A site that mixes exposed hydrocarbon with charged side chains poses a double problem: a binder must cover the nonpolar surface while leaving the charges a partner or access to water. The mostly helical site on this DUF3015 domain-containing protein from Hyphomonadaceae was of that kind, with methionines, isoleucines and a tyrosine lying among acidic and basic residues.

Target sequence: MCLLAVASCEQETSERHSSAGINETQIRLIANDLAVEKGMNLLCEANGEDNLSTFMEELRHSGISKEVRESIAADSVVMMNKISTEEPEYICTPEMFESSAIRVAEARKKWDEMRGITQ

Starting nanobody (VHH) sequence: QVQLQESGGGLVQAGGSLRLSCAASGNIKKLPTMGWYRQAPGKERELVASITSFGYTNYADSVKGRFTISRDNAKNTVYLQMNSLKPEDTAVYYCAASLYFGYYPYYDDESDYDYWGQGTQVTVSS

This is the structural model for those sequences.
């Protein structure tokens, strides 16, 4: 009877929900916000946390394919570099940092929610 | 504070053209993203086109090939060239701007826009 072996089967099937529940668009939007933050910190010589690197590490353990993770990493490097080579007078303002801080907080919260971590 | 001022709306016959402009003023050097939304009577507001300070563009499917968005970063001004206008393009057009750089390829969400103009009416007669 599969009932005794099914517990293992059903759990494995349930755990694949991460791939079926992956919202690739939302993950890419999260990474973009974190890449902007990192680019701003580099350009403006600010001492901020490296939320992008933390996020990429967390993605490695989320069941997302290597192909998708590598694509996100490449896009993140492009955005970070575009920001970090801008004019400081454009980027390094209180308004831009305030906007980025709000976006980063929302991105981290959304990522925690996607992983089932308490809100 | 940033203020957005639209201009260029009006009445035009189907098949005609209009050019909308939107100038941003205030204590901001440059805006990461500027764009246009529109709202027809009885409908929800929808994206028409957007453009980033890096030059990346996004268009609603209904306007691709007919409308062109462009910007002048030095003037903090965004333009919408609307060609081959149809009665279905009749709406109030809103300029919008964001301090958010957006994802490439570009995904727009109305909630990401921080500043909005008061709107300009475009009416396309059949």
């Amino acid at each position: 009877m599969c009932l005794l072996a099914v517990a293992s089967c059903e759990q494995e099937t349930s755990e694949r929900h991460s791939s079926a529940g992956i919202n690739e668009t939302q993950i890419r939007l999260i990474a973009n916000d974190l890449a902007v933050e990192k680019g701003m910190n580099l350009l403006c010589e600010a001492n901020g946390e490296d939320n992008l690197s933390t996020f990429m590490e967390e993605l490695r353990h989320s069941g997302i394919s290597k192909e998708v993770r590598e694509s996100i990493a490449a896009d993140s490097v492009v955005m970070m570099n575009k920001i970090s080579t801008e004019e400081p007078e454009y980027i390094c303002t209180p308004e831009m940092f305030e906007s980025s801080a709000i976006r980063v907080a929302e991105a981290r919260k959304k990522w925690d929610e996607m992983r089932g971590i308490t809100q | 504070q940033v203020q957005l001022q639209e201009s260029g709306g009006g009445l035009v016959q189907a098949g005609g053209s209009l050019r909308l402009s939107c100038a941003a003023s205030g204590n901001i050097k440059k805006l990461p993203t500027m764009g246009w939304y529109r709202q027809a009577p009885g409908k929800e507001r929808e994206l028409v086109a957007s453009i980033t300070s890096f030059g990346y563009t996004n268009y609603a499917d209904s306007v691709k090939g007919r409308f062109t968005i462009s910007r002048d970063n030095a003037k903090n001004t965004v333009y919408l060239q609307m060609n081959s206008l149809k009665p279905e393009d009749t709406a109030v057009y809103y300029c919008a701007a964001s301090l958010y750089f957006g994802y490439y390829p570009y995904y727009d969400d109305e909630s990401d826009y921080d500043y909005w103009g008061q709107g300009t009416q475009v009416t396309v007669s059949s």

Residues are numbered sequentially along each chain, not by an antibody scheme. All structures and outcomes were computed predictions, untested by experiment. Each trial altered the best design so far, called the baseline, and was judged against it.

## Trial 1: F101Y+Y104S

Carrying F101Y+Y104S, the nanobody was predicted to bind far more weakly than the baseline. In CDR3, F101 had nestled among target V36, M79, I83, Y90, I91 and M96, while Y104 only grazed target D75. The variant could not be placed reliably. Burying a hydroxyl in that nonpolar patch was a plausible cost, although neither substitution was isolated.

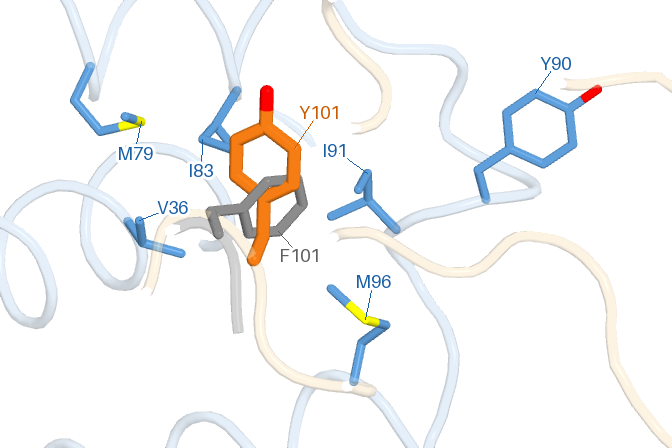
F101Y among target V36, M79, I83, Y90, I91 and M96, with the old side chain gray, the new one orange and target residues blue. Each close-up shows one of several predicted models, with close polar atoms joined by dashes; the text follows the consensus of the predictions, so the two can differ.

## Trial 2: Y56L

Taken on its own, Y56L appeared to disfavor predicted binding. The CDR2 tyrosine had rested against target K82, whereas leucine found no lasting contact, perhaps because it was too short to reach the lysine.

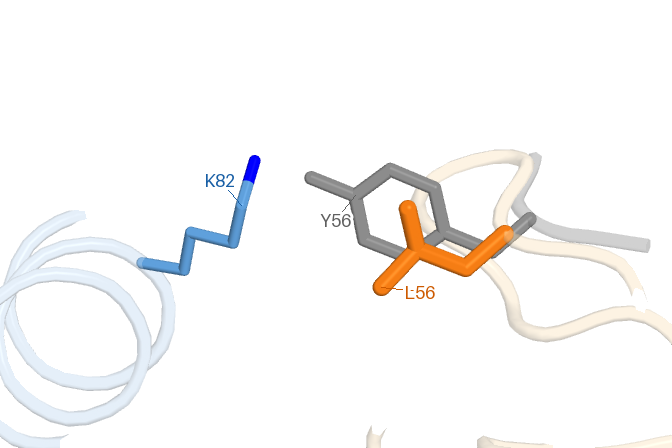
Y56L beside target K82.

## Trial 3: Y103D

The Y103D variant looked like a far worse binder in the model. The CDR3 ring had lain against target R28 and L29, and no dependable complex emerged without it. A small carboxylate probably could not replace that broad packing surface, even near an arginine.

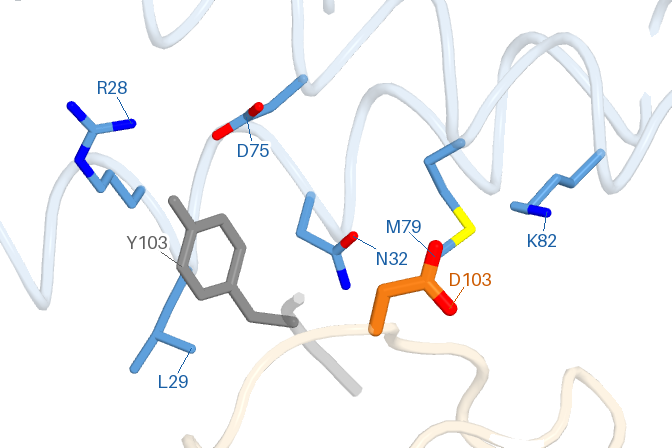
Y103D laid onto the earlier pose, near target R28, L29, N32 and D75.

## Trial 4: Y100S

With Y100S, the nanobody was predicted to bind more strongly, and it became the baseline. In CDR3, serine gave up the tyrosine's hydrogen bonds to target N32 and D33 but still touched target R103, and binder K29 gained packing against target E89. The smaller side chain may have let the loops settle more comfortably, outweighing the lost bonds.

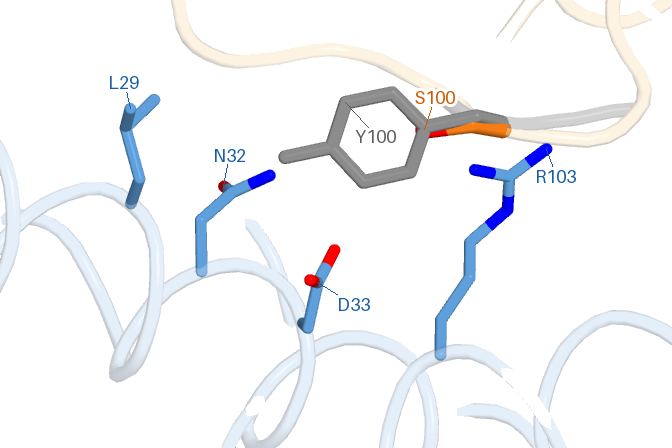
Y100S with target L29, N32, D33 and R103.

## Trial 5: Y107G

By itself, Y107G appeared to weaken computed binding. Neither tyrosine nor glycine at this CDR3 position held a steady contact with the target, so the contacts did not explain the loss.

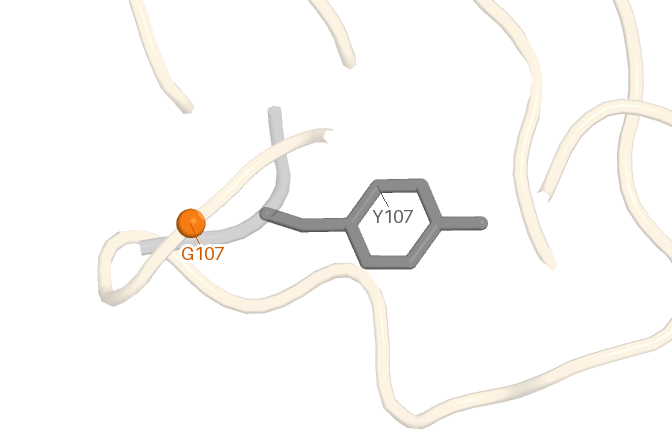
Y107G, with the old binder laid onto the new pose and no target residue close enough to draw.

## Trial 6: K30F

The K30F variant was modelled as a far poorer binder than the baseline. The CDR1 lysine had formed a salt bridge with target E86 and leaned on target Y90; with phenylalanine, the binding orientation became uncertain. An aromatic ring could in principle pack against tyrosine, which pointed to the missing charge as a likely cause.

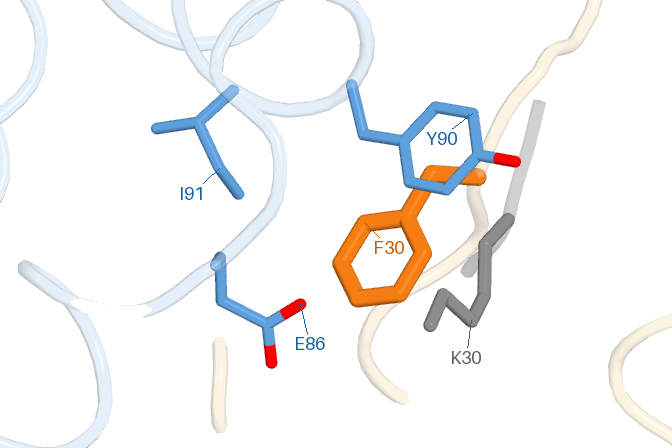
K30F near target E86, Y90 and I91.

## Trial 7: K30R+Y56T

Carrying K30R+Y56T, the nanobody was expected to bind more strongly, and both substitutions entered the baseline. R30 kept the contacts with target E86 and Y90 and added a salt bridge to target E87, while T56 lost the packing against target K82. Arginine's broad guanidinium group suited neighboring carboxylates and was the likelier source of the gain, although the pair was not separated.

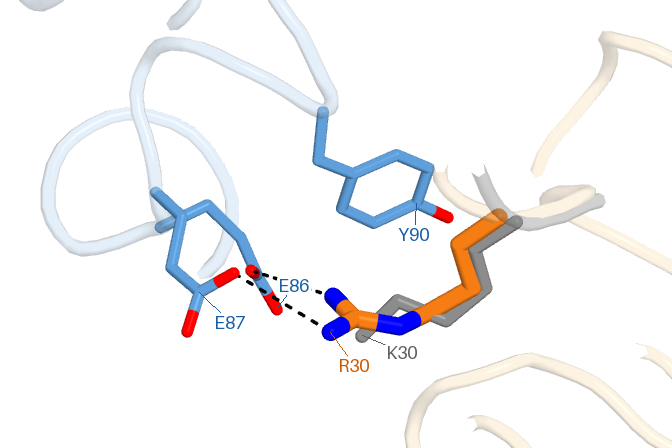
K30R with target E86, E87 and Y90.

## Trial 8: R30A+L99N

Taken together, R30A+L99N appeared to disfavor predicted binding strongly. Alanine could not supply R30's salt bridges to target E86 and E87, and asparagine put a polar amide where L99 of CDR3 had met target M96 and S99. No reliable arrangement was found, and either change could have been responsible.

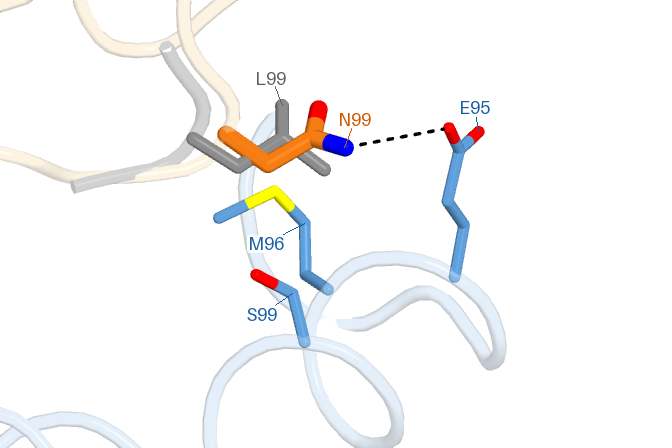
L99N near target E95, M96 and S99.

## Trial 9: Y103R+D112V

The Y103R+D112V variant looked like a much worse binder in the prediction. Binder Y103 had packed along target R28, L29, N32 and D75, hydrogen-bonding to R28 and D75; its arginine replacement merely brushed N32. Also in CDR3, D112V lost a backbone hydrogen bond to target R103. Both substitutions shifted charge in the positive direction near target arginines, so repulsion may have compounded the lost contacts.

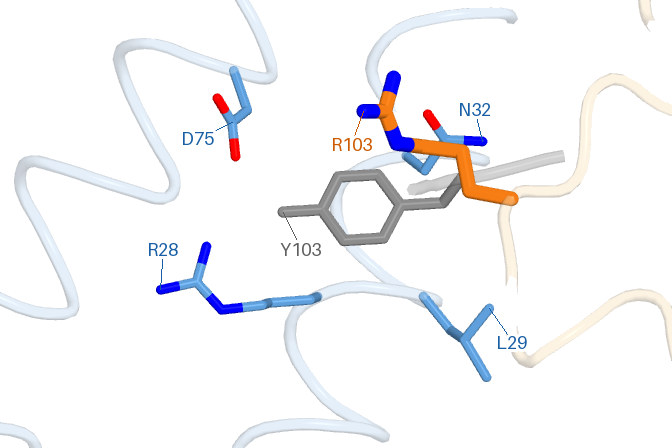
Y103R with target R28, L29, N32 and D75.

## Trial 10: L99N

With L99N alone, the nanobody was predicted to bind far more weakly. Asparagine lost leucine's packing against target M96 and scarcely reached target S99. This substitution was thus damaging even with binder R30 intact, probably because an amide was a poor partner for methionine's nonpolar side chain.

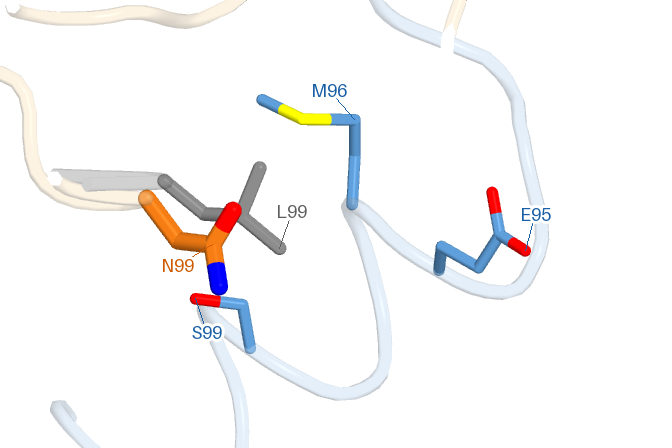
L99N beside target E95, M96 and S99.

## Trial 11: L99Y+F101L

In combination, L99Y+F101L appeared to reduce modelled binding greatly. Both original residues had touched target M96, and the variant had no well-defined position on the target. Tyrosine may have crowded binder position 99, or leucine underfilled the space left by F101. Hydrophobic character without the matching shape seemed insufficient.

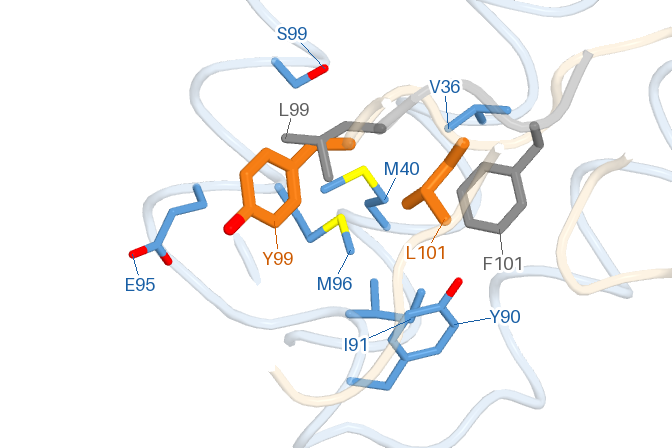
L99Y+F101L among target V36, Y90, I91, E95, M96 and S99.

## Trial 12: K29D+S53V

The K29D+S53V variant was computed to be a worse binder than the baseline. In CDR1, K29 had paired with target E87 and rested on target E89 and Y90; aspartate kept none of these contacts, plausibly through repulsion by the glutamates. In CDR2, valine still touched target Y90 but lacked serine's hydrogen bond to it. The two costs could not be separated.

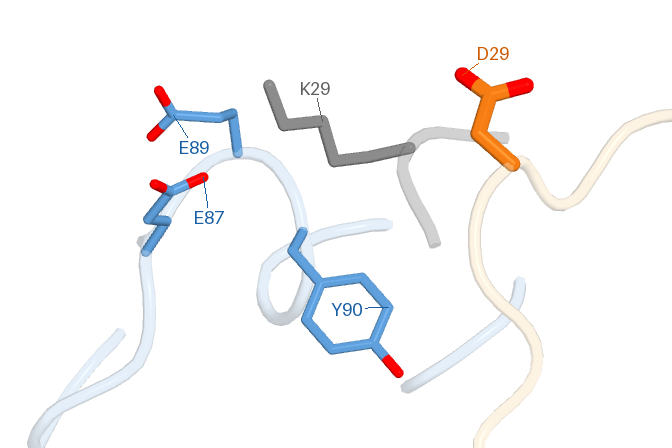
K29D near target E87, E89 and Y90.

## Trial 13: Y107G+D108N

Carrying Y107G+D108N, the nanobody was predicted to bind more strongly and became the baseline. Y107 had only skimmed target L29, and neither new CDR3 residue made a steady contact. Nearby, binder Y106 gained a hydrogen bond to target T25, although F101 lost packing against target M79 and I91. A rearranged loop was a possible explanation. Y107G alone had fared worse, but on an earlier baseline, so the difference could not be assigned to D108N.

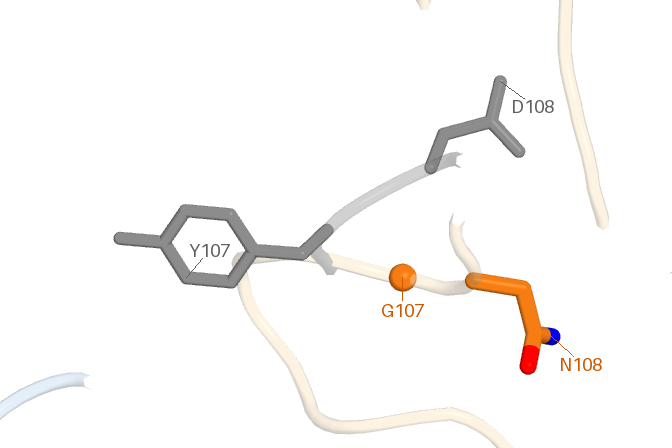
Y107G+D108N, with the old binder laid onto the new pose and no target residue close enough to draw.

## Trial 14: Y103D

Taken on its own in this baseline, Y103D again appeared to disfavor predicted binding strongly. The tyrosine had covered target R28, L29 and N32 and hydrogen-bonded to target D75; the variant gave no trustworthy complex. Aspartate probably both sacrificed the packing and brought a like charge toward D75.

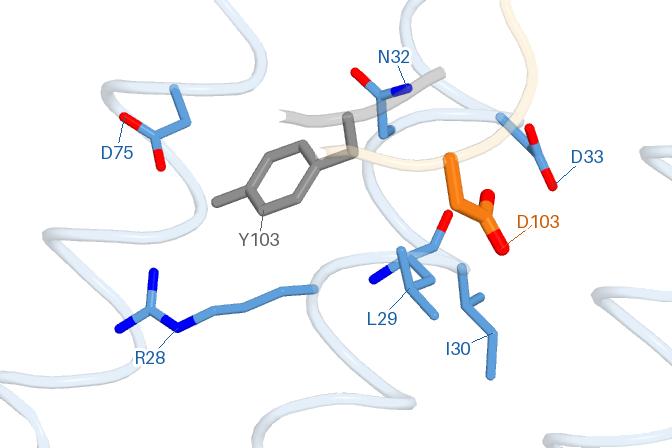
Y103D laid onto the earlier pose, near target R28, L29, N32, D33 and D75.

## Trial 15: F54G+Y106F

The F54G+Y106F variant looked like a far weaker binder in the model, and its placement was unresolved. Glycine removed the CDR2 ring that had covered target K82, I83 and E86, while phenylalanine removed the hydroxyl from Y106, which had hydrogen-bonded to target T25. Either loss might have loosened the interface.

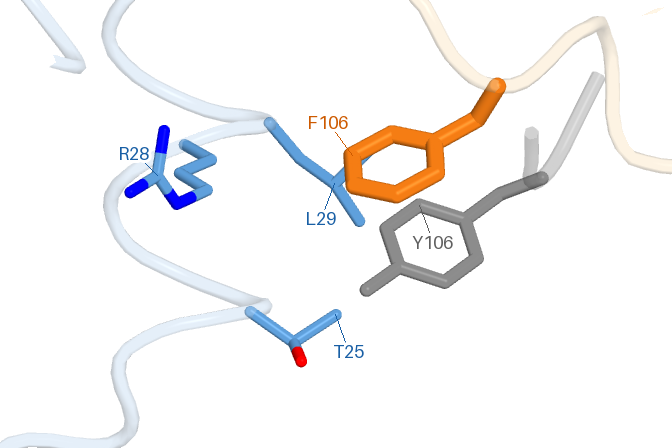
Y106F with target T25, R28 and L29.

## Trial 16: F101L+G102L

With F101L+G102L, the nanobody was expected to bind much more weakly. F101 had contacted target V36, I83, Y90 and M96, and G102 had made a backbone hydrogen bond to target N32. No convincing binding geometry remained. Losing the ring, adding bulk where the backbone approached closely, or both may have spoiled the fit.

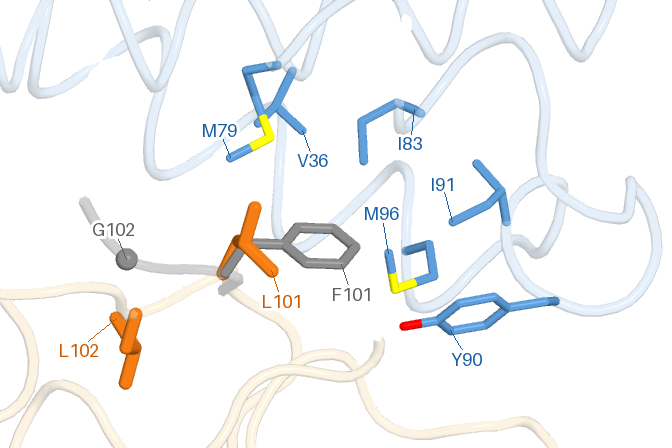
F101L+G102L laid onto the earlier pose, among target V36, M79, I83, Y90, I91 and M96.

## Trial 17: K29R+P32Q

Taken together, K29R+P32Q appeared to weaken computed binding severely. In CDR1, K29 had engaged target E87, E89 and Y90, and P32 had sat against target Y90 and M96. The variant could not be positioned with confidence. Since arginine preserved the charge, replacing rigid, nonpolar proline with glutamine seemed the likelier cause, though this was not isolated.

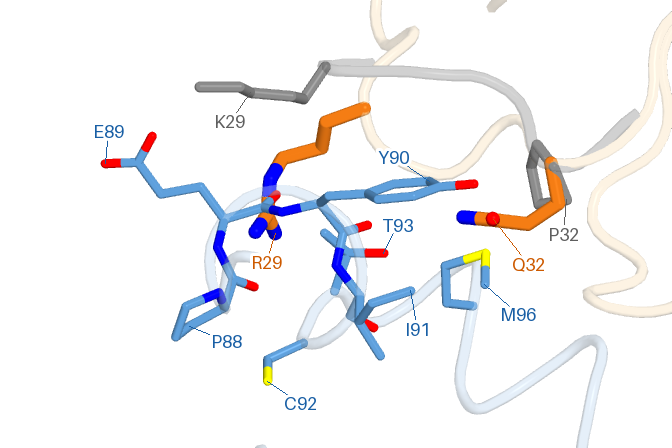
K29R+P32Q laid onto the earlier pose, near target E89, Y90, I91 and M96.

## What the site asked of a binder

The best design carried K30R+Y56T+Y100S+Y107G+D108N. It was predicted to bind far better than the starting nanobody, through a confidently modelled interface.

Final sequence: QVQLQESGGGLVQAGGSLRLSCAASGNIKRLPTMGWYRQAPGKERELVASITSFGTTNYADSVKGRFTISRDNAKNTVYLQMNSLKPEDTAVYYCAASLSFGYYPYGNDESDYDYWGQGTQVTVSS

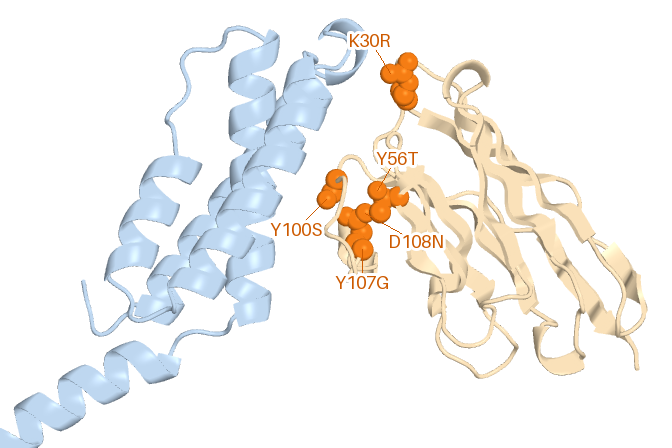
The final complex, with the target pale blue, the binder pale orange and side chains that differ from the start as orange spheres.

The predictions favored a closely fitted nonpolar center: binder F101 against target V36, I83, Y90 and M96, with leucine at binder position 99 beside target M96. Binder P32 and F54 extended this packing, although they, like F101, were changed only in pairs. They also favored positive side chains at binder positions 29 and 30, facing target E86 and E87, with arginine at 30 reaching both.

Elsewhere the preferred binder had tyrosine at 103, spanning target R28, L29 and D75, and a small serine at 100. Its S53, G102 and Y106 supplied hydrogen bonds to target Y90, N32 and T25, respectively. The predictions argued most directly against a polar amide at binder position 99, an acid at 103 and an uncharged ring at 30. Paired substitutions also cautioned against an acid at 29, arginine at 103, bulk at 102 and altering the shape or polarity of F101.